Substitutions in a minibinder against an oyster fucolectin domain

The target was the fucolectin tachylectin-4 pentraxin-1 domain-containing protein of Crassostrea gigas.

Target sequence: MTKAAGNASCATVIIRSKAFNSVAQFQGNVTTDQSSTYRYTAEDPKIDLTADLAVNGKFLNHRGGDCAGTNVDGIHIEAWWNISLPDLAIIYKINLMFRQDITRHYGYHVFINKEDINIEGLASLAPVYHEEDEEHPGVQNIIMFPGGIQGKQMYIYQNKSTPTDIDKSDQKNNVLDICEVEIWGI

Starting binder sequence: SNRFLMLRAARRILREESDLSREEMRGLRFDTYNSVDEATGEPLDELFITASGSEAVLREADRIAERVQAEIDVVQAEYDAVQDAYERRRQ

In silico complex, binder last:
Amino acid sequence: MTKAAGNASCATVIIRSKAFNSVAQFQGNVTTDQSSTYRYTAEDPKIDLTADLAVNGKFLNHRGGDCAGTNVDGIHIEAWWNISLPDLAIIYKINLMFRQDITRHYGYHVFINKEDINIEGLASLAPVYHEEDEEHPGVQNIIMFPGGIQGKQMYIYQNKSTPTDIDKSDQKNNVLDICEVEIWGI
Amino acid sequence: SNRFLMLRAARRILREESDLSREEMRGLRFDTYNSVDEATGEPLDELFITASGSEAVLREADRIAERVQAEIDVVQAEYDAVQDAYERRRQ
């Protein structure tokens, strides 16, 4: 008899399942979107940093041209990126890879929704994760939900200026540079 | 590959291969937990699903667990192939 983790007695284990990256499992059937799309001009030909670059499987590529990117301008107050799975999943771990060599993403939020919701709908919801406001995160961010939570859609959301004077220079924290997203579950 | 497909199989096998009543089947509940590494206590990349309910539900679920797992393992082999392809791209 297999004991349930953290719980007593009145249950029996019926299934054990390896967790998989849901993006890989639903290959081709996910949709991505973002608030704006930056045109990266340091390459020839020039590259639109579209939302789908964050789910192309190039997990180790963290340079500017490899990532989904929103506009860097002084007039947008928020940035978001989202992904919609074709079906509801149980999500236990998010592996979120940001662009290397930048100082952004202070205080980013993660929302996980059981249905597809537009950006206006997030105002009435609580994020499942809120990154610390006072330090920028590293490249790899692992967010855990032990036992899993149900989800069909995820947003990465940012509307906070950095807590430093960096924001005086047009380098806004309200920009997203997302190189890869993995959504681990069943 | 998702939880719904696994639970559908579990419910189907219980319905087809046990004598549980309709009421006992309505009382059947599933919960999901992470497996843990015994040496470190850390969560593994494995989930387990428990069934709970009446004593009859517990007894029958325990009896058919290997049968349910065998059906799930067939499906998981397909998912392993997809995951392996992803890992090759991931480098």
């Amino acid at each position: 008899m297999t004991k349930a983790a953290g719980n007593a007695s009145c249950a029996t284990v019926i299934i054990r399942s390896k967790a998989f990256n849901s993006v890989a499992q639903f290959q081709g059937n996910v949709t991505t979107d973002q608030s704006s799309t930056y045109r990266y001009t340091a390459e020839d030909p020039k590259i639109d940093l579209t939302a789908d670059l964050a789910v192309n499987g190039k997990f180790l590529n963290h340079r500017g041209g490899d990532c989904a990117g929103t506009n860097v301008d002084g007039i947008h107050i928020e940035a978001w990126w989202n992904i919609s799975l074709p079906d509801l999943a149980i999500i236990y771990k998010i592996n979120l890879m940001f662009r290397q060599d930048i100082t952004r993403h202070y205080g980013y939020h993660v929302f996980i929704n059981k249905e597809d919701i537009n950006i206006e709908g997030l105002a009435s919801l609580a994020p499942v994760y809120h990154e610390e406001d006072e330090e920028h995160p590293g490249v790899q961010n692992i967010i855990m939900f032990p036992g899993g939570i149900q989800g069909k859609q995820m947003y990465i959301y940012q509307n906070k200026s950095t807590p430093t004077d960096i924001d005086k220079s047009d380098q806004k924290n309200n920009v997203l540079d997302i190189c890869e997203v993995e959504i681990w579950g069943i | 590959s998702n939880r719904f497909l696994m639970l559908r199989a579990a419910r189907r096998i219980l319905r087809e291969e046990s004598d549980l009543s309709r009421e006992e089947m309505r009382g059947l509940r599933f919960d999901t937990y992470n497996s843990v590494d015994e040496a470190t206590g850390e969560p593994l990349d494995e989930l387990f699903i428990t069934a709970s309910g009446s004593e009859a539900v517990l007894r029958e679920a325990d009896r058919i667990a290997e049968r349910v797992q065998a059906e799930i393992d067939v499906v998981q082999a397909e998912y392993d192939a997809v995951q392996d392809a992803y890992e090759r791209r991931r480098q």

All structures and binding outcomes described here were predicted by computation, and none was measured in an experiment.

Step 1 made the substitution Q83->R in the binder's third helix, where Q83 lay against target F20 and hydrogen-bonded to the backbone of target N21. The change was predicted to be strongly deleterious. No reliable binding pose emerged, possibly because the longer, charged arginine could not reproduce the glutamine's fit against this loop.

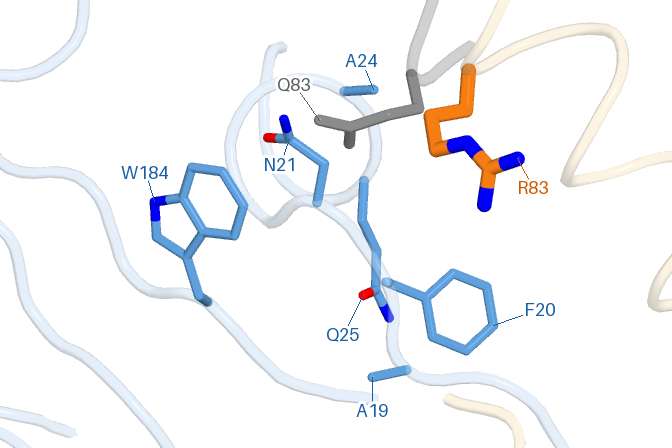
Q83->R near target F20, N21 and W184, with the old side chain in gray, the new one in orange and target residues in blue. In every panel, a dashed line is a polar contact in that particular model; the discussion ignores those that don't recur across predictions.

Step 2 tested Y79->Q, one turn earlier in that helix. Y79 rested on target F20 and Q25, with a backbone hydrogen bond to Q25. Predicted affinity rose, and the variant became the working design. Q79 kept these interactions, while binder Y86 gained contact with target G57 and a hydrogen bond to target E180. The smaller side chain may have let the helix settle more favorably.

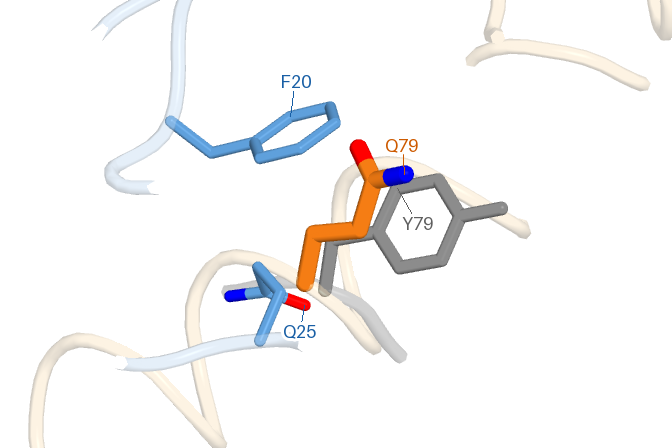
Y79->Q beside target F20 and Q25.

Step 3 introduced Q91->Y at the binder's C-terminus, which had only grazed target L60. The variant was predicted to bind more weakly. Y91 reached target F59, but binder Q83 lost its hydrogen bond to the target N21 backbone, suggesting that the new aromatic contact came at a cost further along the helix.

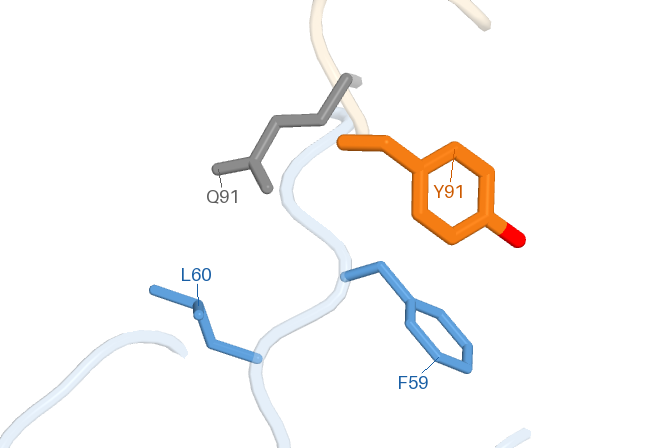
Q91->Y near target F59 and L60.

In step 4, Y86->R replaced a third-helix tyrosine that contacted target A24, Q27 and G57 and hydrogen-bonded to E180. Predicted affinity fell. R86 still touched A24 and formed a salt bridge with E180, but no longer met Q27 or G57. The charge pair apparently did not compensate for the broad surface of the ring.

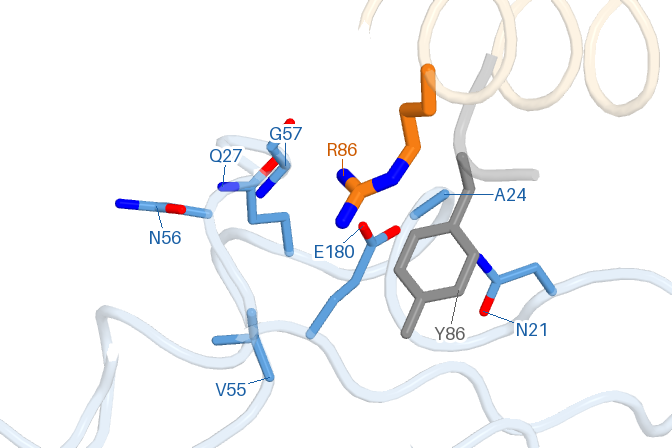
Y86->R among target A24, Q27, G57 and E180, with the earlier binder superposed on the new pose.

Step 5 tried Q83->M, changing the binder residue that hydrogen-bonded to the target N21 backbone. This was predicted to impair binding severely. The variant could not be placed on the target with confidence. Methionine is close to glutamine in size but lacks its amide, so polar bonding probably mattered here.

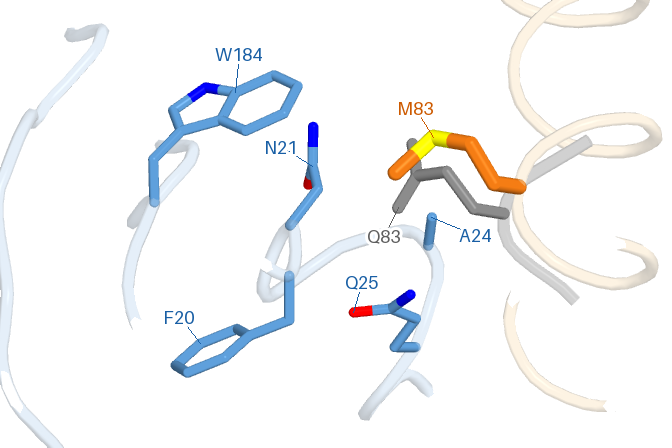
Q83->M near target F20, N21 and W184.

Step 6 examined T32->Q in the binder's first strand, where T32 hydrogen-bonded to the backbone of target G147. The substitution was predicted to be neutral and was not retained. Q32 made no persistent target contact, and the pose shifted. Binder V36 and G41 engaged G147 instead, which may have offset the bonds that both T32 and binder N34 had lost to it.

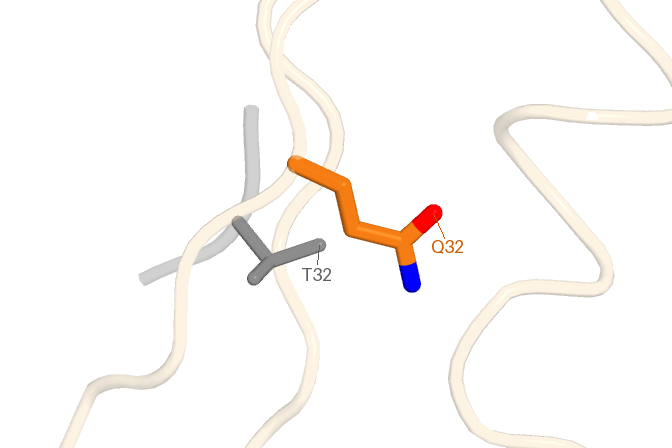
T32->Q, with the earlier binder superposed on the new pose and no target residue close enough to draw.

Step 7 combined E46->K + I49->S in the binder's second strand. E46 formed a salt bridge with target R16, and I49 paired through its backbone with target I15. Predicted affinity fell sharply, and no dependable pose was found. Lysine could have repelled R16, and serine favors a strand less than isoleucine does, but the two effects could not be separated.

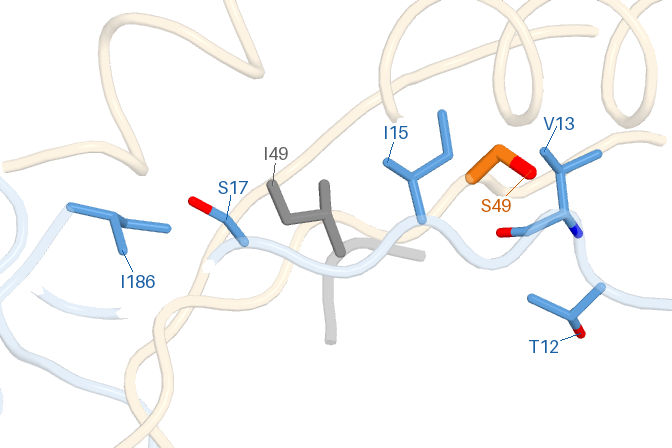
I49->S near target V13 and I15, with the variant superposed on the earlier pose.

Step 8 paired E46->Y + Y86->M, changing the binder's salt-bridge partner for target R16 and the ring that met target A24, Q27, G57 and E180. The pair was predicted to be highly deleterious. The complex had no well-defined arrangement, perhaps because two separate parts of the interface had been disturbed at once.

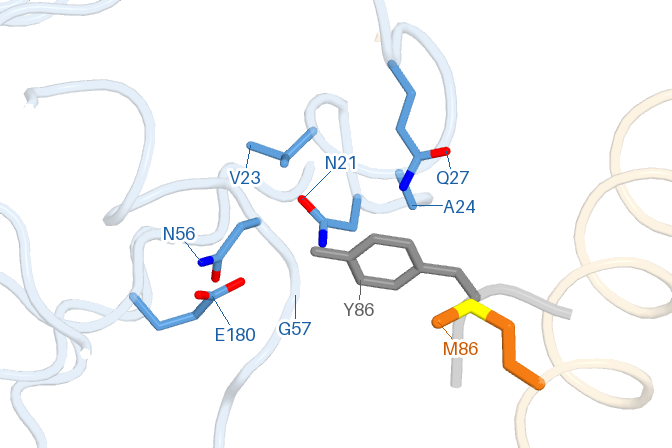
Y86->M near target A24, Q27, G57 and E180, with the variant superposed on the earlier pose.

Step 9 applied N34->S + E46->I. Binder N34, in the first strand, touched target Y92 and P146 and hydrogen-bonded to the G147 backbone, while binder E46 paired with target R16. The variant was predicted to bind more weakly. S34 only brushed target I90, and I46 made marginal contact with target I14, I15 and R16. The binder's second strand also slid by two residues along its partner. Neither new side chain seemed to replace the lost interactions, though their separate costs were unknown.

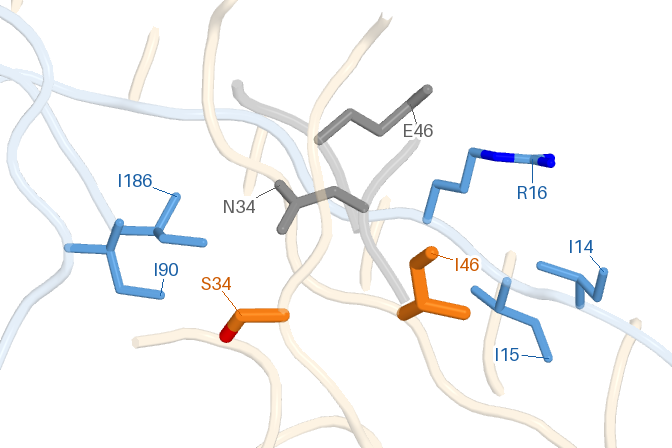
N34->S + E46->I near target I14, R16 and I90, with the earlier binder superposed on the new pose.

In step 10, Q83->H put a ring in place of the binder amide that bonded to the target N21 backbone. Predicted affinity declined. H83 lay against target W184 without making that bond. Together with the arginine and methionine variants, this suggested that the site depended on glutamine's particular reach and hydrogen-bonding geometry.

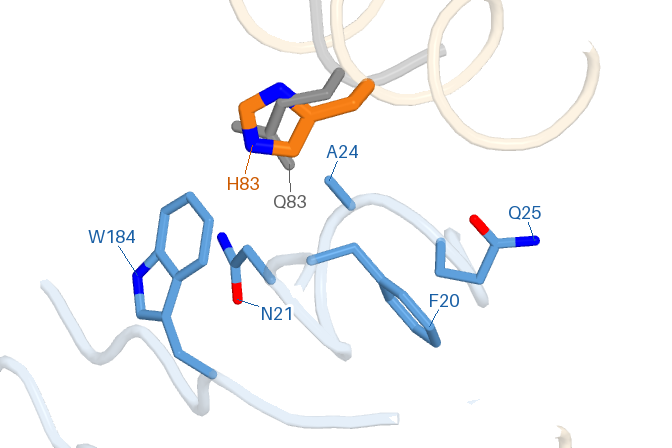
Q83->H near target N21 and W184.

Step 11 made L47->F + A51->L in the binder's second strand. L47 paired with the target S17 backbone and contacted target Y92 and I186, whereas A51 scarcely reached target T12 and V13. Predicted affinity was essentially unchanged, so the working design stood. F47 kept the leucine's interactions and added target A19, I90 and G185, while L51 remained peripheral. Binder D45 lost its bonds to target Y92 and K93, which may have canceled any gain from the extra packing.

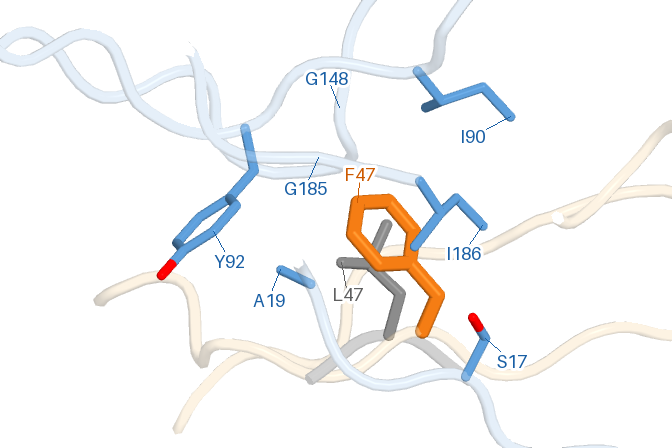
L47->F among target S17, A19, I90, Y92 and I186.

Step 12 tested E46->Y alone, again at the binder's salt bridge to target R16. It was predicted to impair binding. Y46 lay against target I14 and R16 in a shifted pose, but nonpolar contact seemed a poor exchange for the charge pair. The predicted loss was smaller than in step 8, implying that Y86->M had added to the damage there.

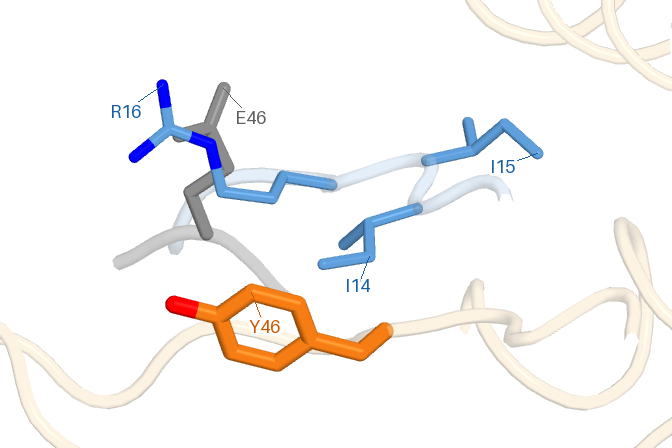
E46->Y beside target I14 and R16, with the earlier binder superposed on the new pose.

Step 13 introduced L47->R, where the binder's leucine paired with the target S17 backbone and rested on target Y92 and I186. The variant was predicted to bind far more weakly. It yielded no credible pose. Since phenylalanine had been tolerated in step 11, a charge on this hydrophobic patch was a likelier cause than size alone.

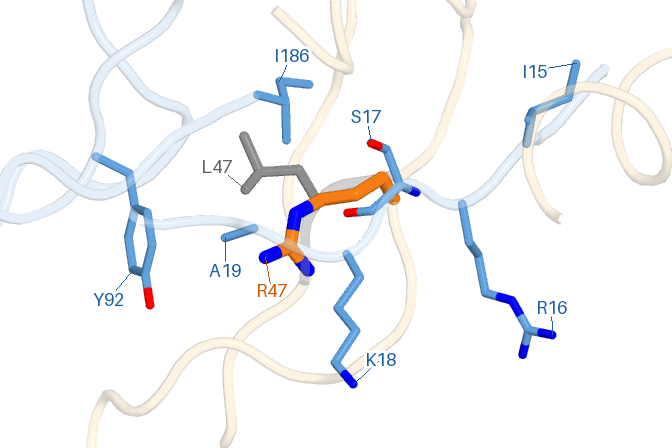
L47->R near target S17, Y92 and I186, with the variant superposed on the earlier pose.

Step 14 combined N2->S + P43->K. Binder N2, in the first helix, hydrogen-bonded to target S17, and binder P43, in the second strand, touched target M144. The combination was predicted to be deleterious. The binder adopted a different pose, with S2 bonded to the target K18 backbone and against target F20, and K43 just reaching target K18 and A19. This rearrangement obscured the part played by each substitution.

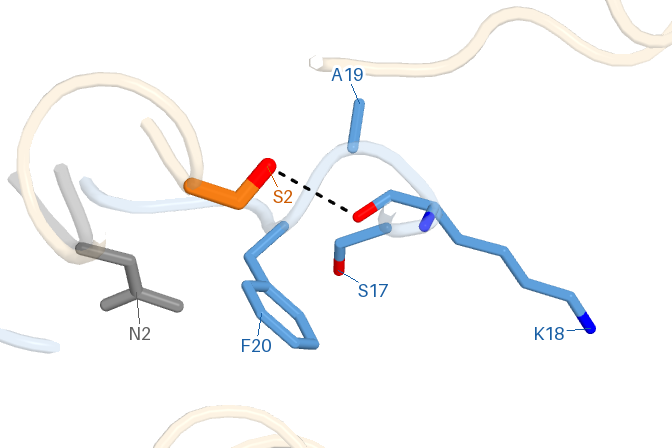
N2->S near target S17, K18 and F20, with the earlier binder superposed on the new pose.

Step 15 made Q76->V + R90->Q in the binder's third helix. Q76 contacted target S17 and K18 and hydrogen-bonded to the K18 backbone. R90 lay on target G57 and F59 and formed a salt bridge with target E182. Predicted affinity dropped. V76 touched target K18 and F20 without a hydrogen bond, and Q90 bonded to the G57 backbone but lost F59 and E182. Either loss of polar pairing could have been responsible.

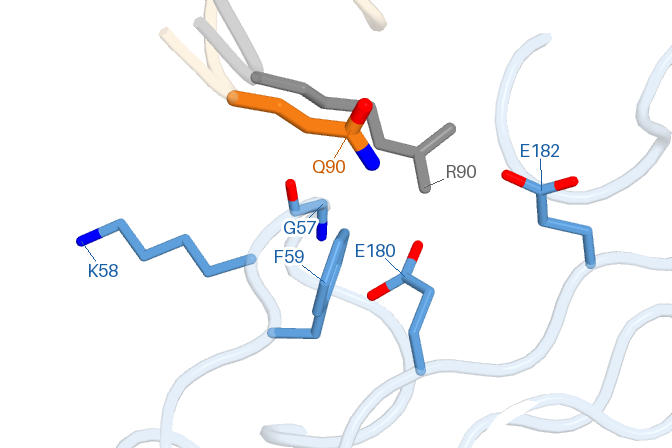
R90->Q near target G57, F59 and E182.

Step 16 tested T32->L + I49->E, at binder positions that hydrogen-bonded to the backbones of target G147 and I15, respectively. The pair was predicted to impair binding greatly, and no pose could be assigned with confidence. Position 32 had tolerated glutamine, so an acid beside the nonpolar I15 was a plausible cause, although neither substitution was tested alone.

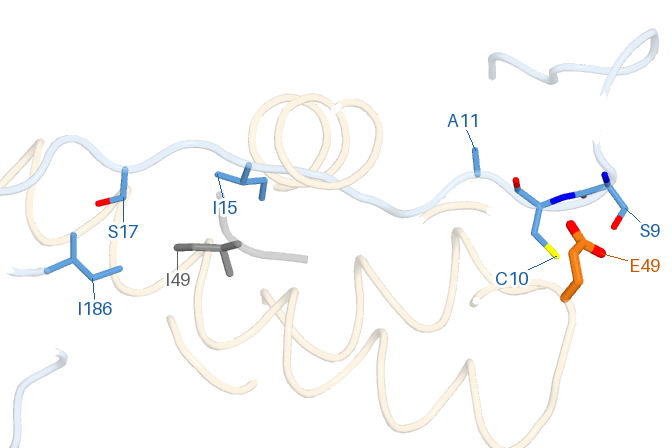
I49->E near target I15 and I186, with the variant superposed on the earlier pose.

Step 17 applied S1->G + N34->V. Binder S1 lightly touched target L88 and I186, and binder N34 contacted target Y92 and P146 and bonded to the G147 backbone. The variant was predicted to bind more tightly and became the working design. G1 made little contact, while V34 lay against target I90 and I186. Valine suits both a strand and such hydrophobic neighbors, which may explain the result, but a contribution from G1 could not be excluded.

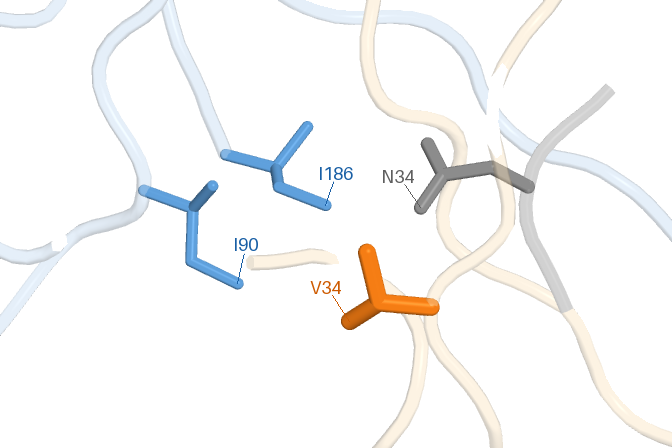
N34->V beside target I90 and I186, with the earlier binder superposed on the new pose.

Step 18 made L58->K in the binder's third helix, where the leucine rested on target C10 and A11. The substitution was predicted to be beneficial and was kept. K58 lay along target S9 and C10 and hydrogen-bonded to the target A8 backbone, while binder Q69 exchanged its backbone partner from target R16 to M1. Lysine probably suited this site because its aliphatic stem preserved packing while its amine reached a backbone carbonyl.

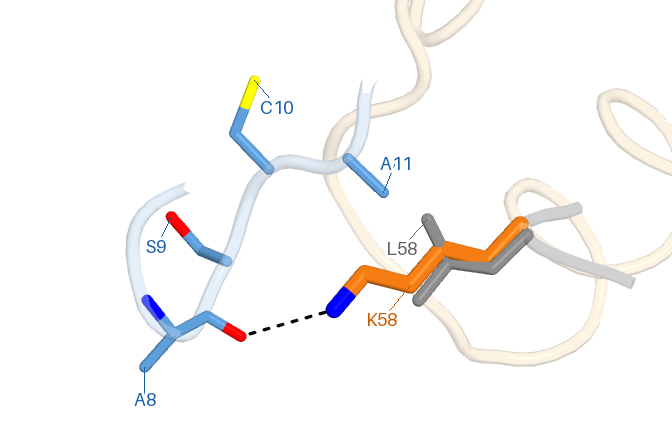
L58->K beside target A8, S9, C10 and A11.

The best design overall carried S1->G + N34->V + L58->K + Y79->Q. It had a confidently modeled interface and was predicted to bind much more tightly than the starting binder.

Final binder sequence: GNRFLMLRAARRILREESDLSREEMRGLRFDTYVSVDEATGEPLDELFITASGSEAVKREADRIAERVQAEIDVVQAEQDAVQDAYERRRQ

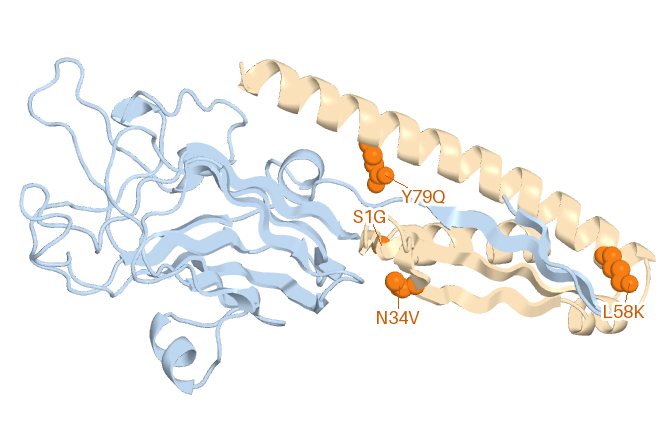
The final complex, with the target in pale blue, the binder in pale orange and side chains that differ from the start as orange spheres.

Overall, the predictions favored a binder strand paired along the target backbone from A11 to S17. In the final model, binder D45, L47, I49 and A51 bonded to target S17, I15, V13 and A11, a register about two residues from the starting one. Along this strand, the favored side chains were an acid at position 46, facing target R16, and hydrophobic residues at 47 and, less certainly, 49. On the neighboring binder strand, valine at 34 appeared to suit target I90 and I186.

In the binder's third helix, the predictions favored lysine at 58 for the target A8 backbone, glutamine at 79 beside target F20 and Q25, glutamine at 83 for target N21, and tyrosine at 86 spanning target A24, G57 and E180. Binder Q76 and R90, which bonded to target K18 and E182, were supported only as a pair. The predictions argued against removing the salt bridge to target R16, putting charged or small polar residues at the strand's hydrophobic positions, replacing binder Q83 or Y86, and adding an aromatic ring at the binder's C-terminus.